The target is dihydroneopterin triphosphate diphosphatase from a Gammaproteobacteria bacterium.

Target sequence: MKKIPKSILIIIYTKNKDVLLLKKINDKDMWQSVTGSMQENETALDAAKRELLEETGLNSDNLIDCKKEYVFEIYEMWRHKYDDGVTHNTEHVFKLELDDIIDINMDKEEHDSYVWLPRVKAAEKVFSHTNRQAIFDLI

Starting minibinder: QEKIPYEEAVDFYVEAVKKMGDLEEAEYALKWPYYMGDVDDIEVESGEEYQRFIEEVMERVKREQ

Every structure and every effect on binding described here comes from computation, not from experiment.

Round 1 changes the binder's proline 33 to histidine and tyrosine 34 to phenylalanine, both in its second helix. Pro33 rests on target Trp78, while Tyr34 touches target Lys24 and Met30 and hydrogen-bonds with Lys24 and the Ile25 backbone. Does the pair tighten or loosen the complex?

Prediction: It loosens the complex. His33 reaches target Lys3, Trp78 and Lys81, but Phe34 holds no steady contact. The missing hydroxyl may matter, though the two effects cannot be separated.

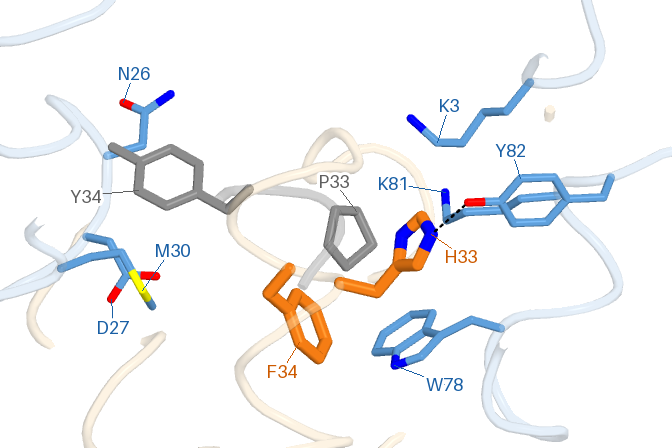
Proline 33 to histidine and tyrosine 34 to phenylalanine near target Asp27, Met30 and Trp78, with old side chains gray, new ones orange and target residues blue. Dashes in these pictures mark polar contacts in a single prediction; only those that persist from model to model count as bonds in the text.

Round 2 changes glutamine 1 to tyrosine and tyrosine 34 to asparagine. Gln1, at the binder's tip, only grazes target Met1, and Tyr34 lies against target Lys24 and Met30. Is this bad news for binding?

Prediction: Yes, binding suffers. Tyr1 remains peripheral. Asn34 keeps the backbone hydrogen bond to Lys24 and the Met30 contact, but seems too short to pack on Lys24 or reach Ile25.

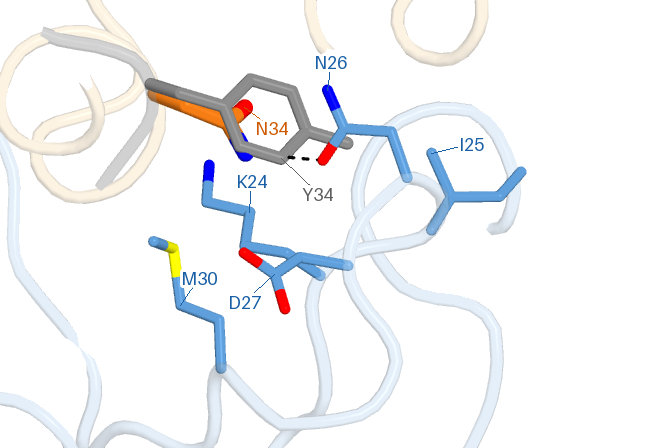
Tyrosine 34 to asparagine beside target Lys24, Ile25 and Met30.

Round 3 changes glycine 37 to threonine, in the loop after the second helix. The glycine brushes target Lys24 and Glu110. Would you expect this to help the binder engage?

Prediction: No, it should hinder engagement. Thr37 packs against Glu110, but the binder's Met36 leaves target Gly36 and its Asp41 leaves target Lys81. A branched side chain probably restricts a turn that glycine makes easily.

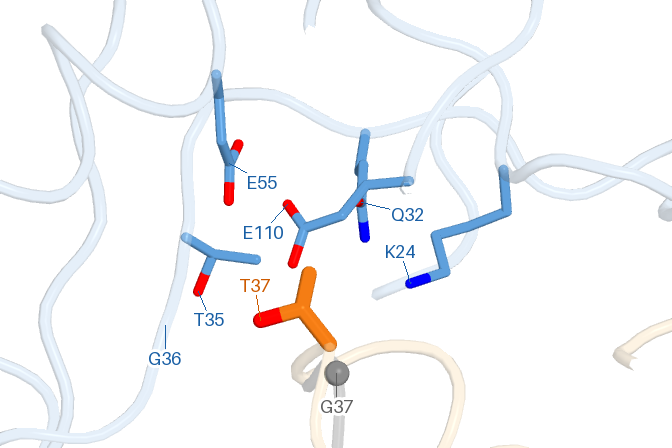
Glycine 37 to threonine near target Lys24, Gly36 and Glu110.

Round 4 changes alanine 29 to methionine and aspartate 38 to glycine. Ala29, in the second helix, nestles against target Tyr75 and Met77. Asp38, in the loop, forms a salt bridge with target Lys3 and a hydrogen bond with Ser37. Does the modelled complex tighten or loosen?

Prediction: It loosens. Gly38 gives up both polar links, Met29 loses Met77, and the binder's Glu25 and Tyr28 come off Tyr75. Crowding at position 29 and the lost charge are both plausible causes.

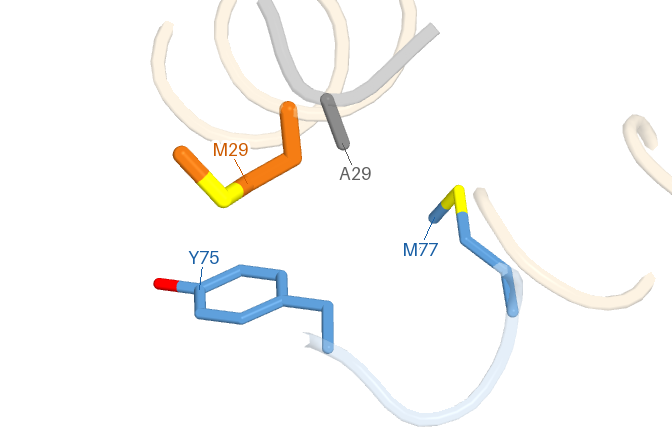
Alanine 29 to methionine beside target Tyr75 and Met77.

Round 5 changes methionine 36 to threonine. Met36 ends the second helix and lies on target Gly36. Is that bad news for binding?

Prediction: Yes, binding weakens. Thr36 merely skims target Lys3, and the binder's Asp38 loses its hydrogen bond to target Ser37. Methionine's flexible length likely fills space that threonine cannot.

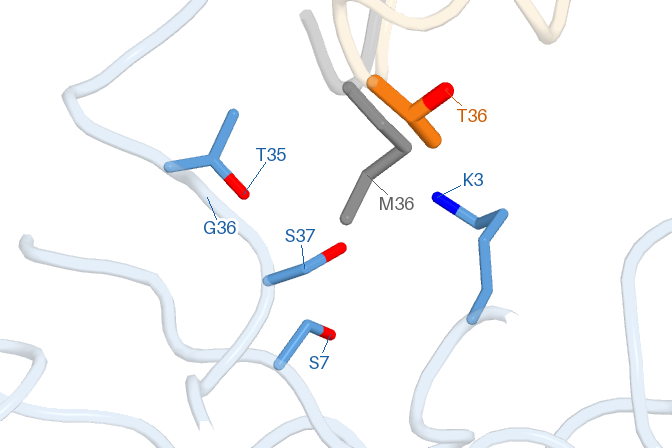
Methionine 36 to threonine near target Lys3, Gly36 and Ser37.

Round 6 changes phenylalanine 12 to leucine and tyrosine 35 to tryptophan. Phe12, in the first helix, leans on target His80. Tyr35, in the second, sits among target Met30, Gln32, Thr35, Phe127 and Ser128. Should these substitutions help engagement?

Prediction: No, they should hinder it. Leu12 loses His80. Trp35 keeps the same neighbours but drops a backbone hydrogen bond to Gln32, and the salt bridge from binder Lys31 to target Asp27 breaks. The larger ring may displace the helix, although Leu12 could also be responsible.

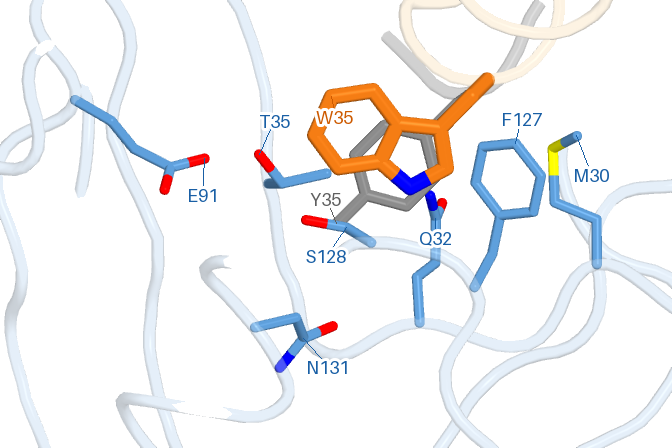
Tyrosine 35 to tryptophan among target Met30, Gln32, Thr35 and Phe127.

Round 7 changes glutamine 1 to serine, where the binder has only glancing contact with target Met1. In the model, does the complex tighten or loosen?

Prediction: It tightens, and Ser1 joins the working design. Serine grazes Met1 just as glutamine does, so the contacts do not explain the gain.

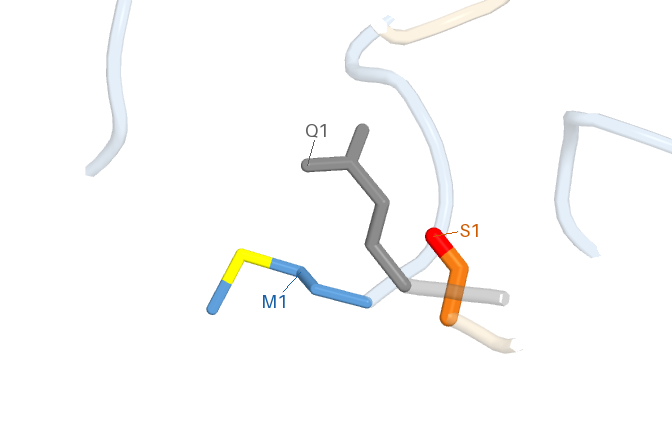
Glutamine 1 to serine near target Met1.

Round 8 changes alanine 29 to leucine and tyrosine 34 to leucine. Ala29 fits against target Tyr75 and Met77, and Tyr34 against target Lys24 and Met30. Is this bad news for binding?

Prediction: Yes, binding suffers badly. The model cannot place the binder with confidence, so no new contacts can be read. Bulk at 29 and the loss of tyrosine at 34 are both suspects.

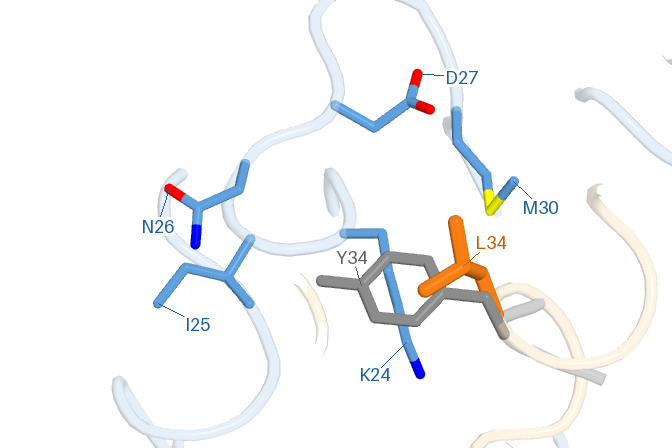
Tyrosine 34 to leucine near target Lys24, Ile25 and Met30.

Round 9 changes glutamate 43 to alanine, at a loop position with no lasting target contact. Would you expect it to help?

Prediction: No, it should hinder engagement. Ala43 makes no steady contact either, yet the binder's Phe12 and Tyr13 let go of target His80. The effect seems indirect, perhaps through a shift in the loop.

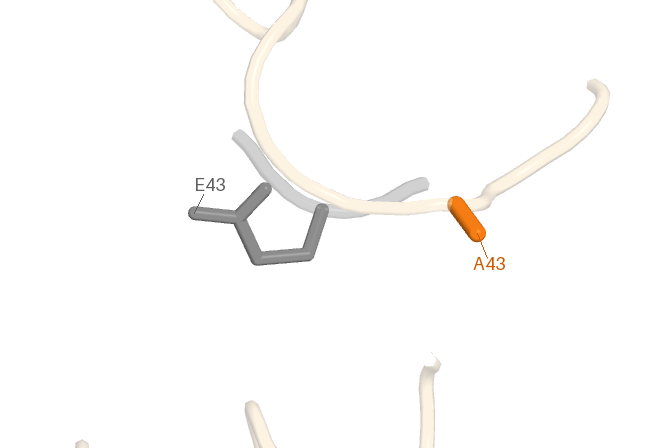
Glutamate 43 to alanine, with the old binder laid onto the new pose and no target residue close enough to draw.

Round 10 changes tyrosine 34 to aspartate, and nothing else. The tyrosine packs on target Lys24 and Met30 and hydrogen-bonds to the Ile25 backbone. Does the complex tighten or loosen?

Prediction: It loosens. Asp34 loses the Lys24 packing and the Ile25 bond, and brings a negative charge close to target Asp27. Repulsion probably adds to the cost of removing the ring.

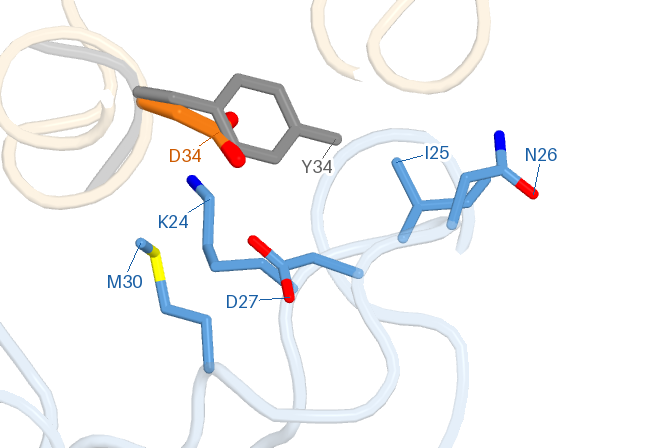
Tyrosine 34 to aspartate beside target Lys24, Ile25 and Asp27.

Round 11 changes phenylalanine 12 to leucine and methionine 20 to leucine, both in the first helix. Phe12 touches target His80, and Met20 spans target Tyr75 and Met77. Is this bad news for binding?

Prediction: Yes, binding falls. Leu20 keeps only Met77, and both Leu12 and the binder's Tyr13 lose His80. The leucines apparently lack the reach to cover this surface.

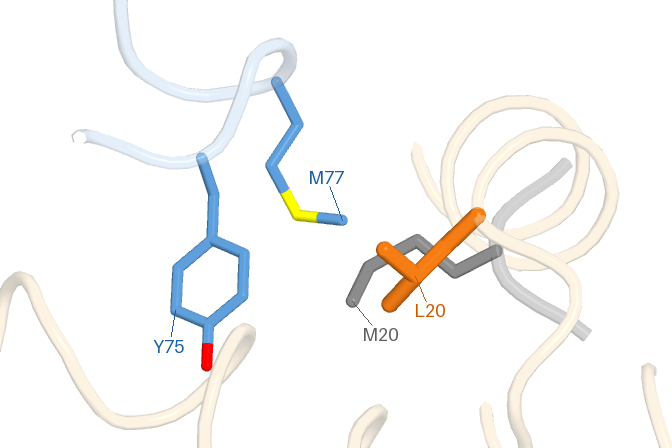
Methionine 20 to leucine beside target Tyr75 and Met77.

Round 12 changes phenylalanine 12 to leucine and tyrosine 35 to arginine. Phe12 rests on target His80. In the working design, Tyr35 packs between target Met30 and Phe127 and hydrogen-bonds with Gln32, Ser128 and Asn131. Would you expect better engagement?

Prediction: No, engagement should be much poorer. Arg35 forms a salt bridge with target Glu91 and hydrogen bonds with Ser128 and Thr130, but leaves Met30 and Phe127, while Leu12 loses His80. The new polar links may not repay the packing lost at the two sites.

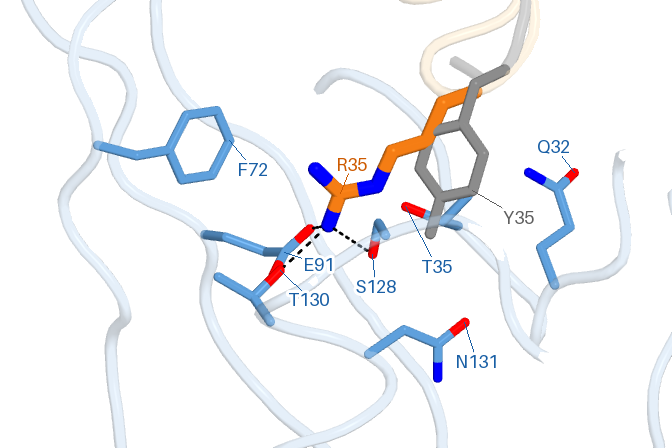
Tyrosine 35 to arginine near target Glu91, Ser128 and Thr130.

Round 13 changes glutamate 25 to arginine. Glu25, early in the second helix, lies against target Tyr75. Does reversing its charge tighten or loosen the modelled complex?

Prediction: It loosens the complex greatly. Arg25 hardly reaches Tyr75. That contact may be important, though the contacts alone do not account for so large a drop.

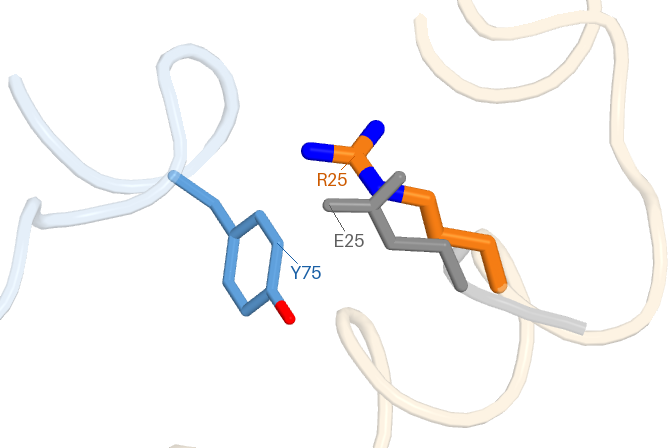
Glutamate 25 to arginine beside target Tyr75.

Round 14 changes tyrosine 28 to arginine and tyrosine 35 to arginine. Tyr28, in the second helix, covers target Tyr75, Phe127, Ser128 and His129. Tyr35 occupies the site lined by target Met30, Gln32 and Phe127. Is this bad news for binding?

Prediction: No, it is good news: binding rises, and both arginines enter the working design. Arg28 lies on Phe127 and hydrogen-bonds to its backbone. Arg35 packs on target Phe72, Phe127 and Ser128, and the binder's Trp32 gains target Ile74 and Tyr75. Arginine's flat, charged tip suits aromatic rings, which may explain the fit. Since Arg35 also features in round 12, its value seems to depend on its companions, and neither substitution earns the credit alone.

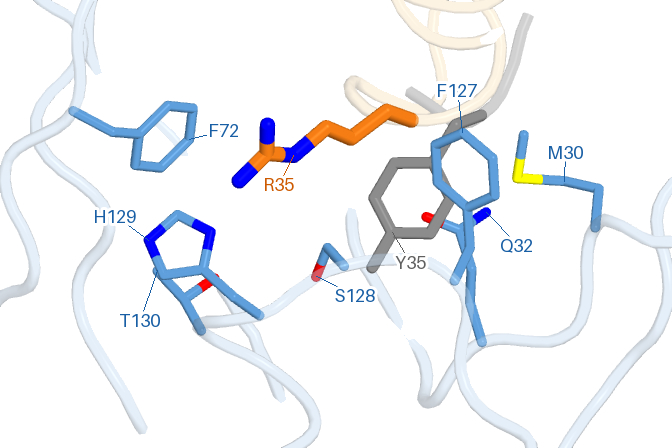
Tyrosine 35 to arginine among target Phe72, Phe127 and Ser128.

Round 15 changes lysine 31 to threonine. Lys31, in the second helix, pairs with target Asp27 and lies across Met30 and Phe127. Would you expect this to help?

Prediction: No, it should hinder engagement. Thr31 retains only Met30. Lysine likely serves twice here, with its charge meeting Asp27 and its long carbon chain covering Phe127.

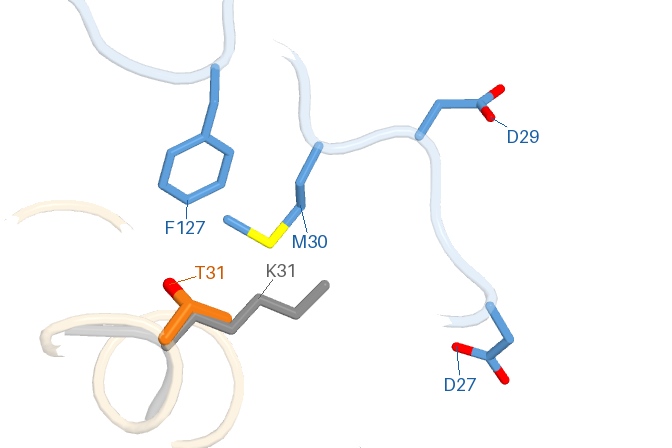
Lysine 31 to threonine near target Asp27, Met30 and Phe127.

Round 16 changes tryptophan 32 to leucine and glutamate 48 to serine. Trp32, in the second helix, sits among target Phe72, Ile74, Tyr75 and Trp78 and hydrogen-bonds to Tyr82. Glu48, in the third, just brushes target Asn26. Does the complex tighten or loosen?

Prediction: It loosens sharply, and the model finds no reliable placement. Tryptophan's loss is the likelier cause, since leucine can neither fill that aromatic pocket nor supply the hydrogen bond, but it is not tested alone.

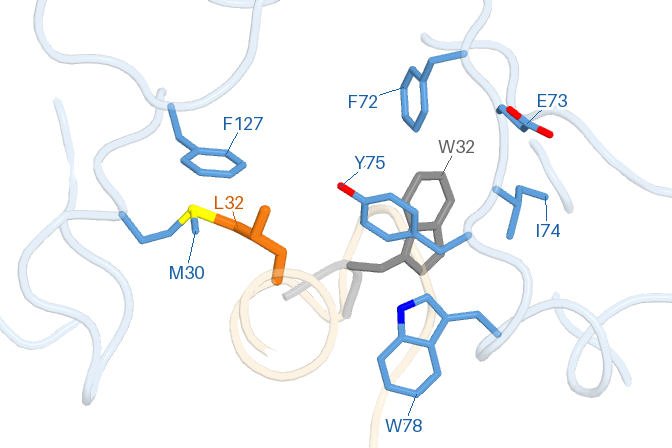
Tryptophan 32 to leucine among target Phe72, Ile74, Tyr75 and Trp78.

The best design comes from round 14 and carries Ser1, Arg28 and Arg35. Its modelled interface is confident, and it is predicted to bind far better than the start.

Final sequence: SEKIPYEEAVDFYVEAVKKMGDLEEAERALKWPYRMGDVDDIEVESGEEYQRFIEEVMERVKREQ

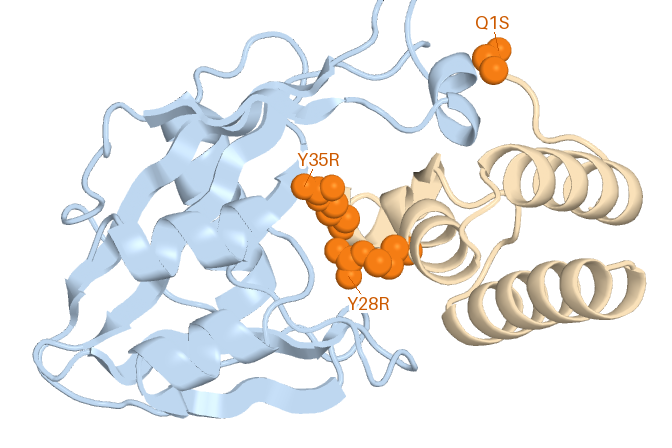
The final complex, with the target pale blue, the binder pale orange and the side chains that differ from the start as orange spheres.

What does this target want from a binder? The predictions favor a second helix that carries most of the interface: tryptophan at 32 in the aromatic pocket, small alanine at 29 against target Tyr75 and Met77, glutamate at 25 beside Tyr75, lysine at 31 for target Asp27, and tyrosine at 34 over target Lys24 and Met30. Arginines at 28 and 35 are favored as a pair around target Phe127.

In support, the models prefer Phe12 and Met20 on the first helix to reach target His80 and Tyr75, long Met36 before flexible Gly37, and acidic Asp38 and Glu43 facing target Lys3 and Lys81. Ser1 is favored for reasons the contacts leave unclear. The predictions argue against negative charge at 34, arginine at 25, branching at 37, and shorter side chains at 31 or 36. Bulk at 29 and leucine at 12 or 32 also look unwise, though they appear only alongside other substitutions.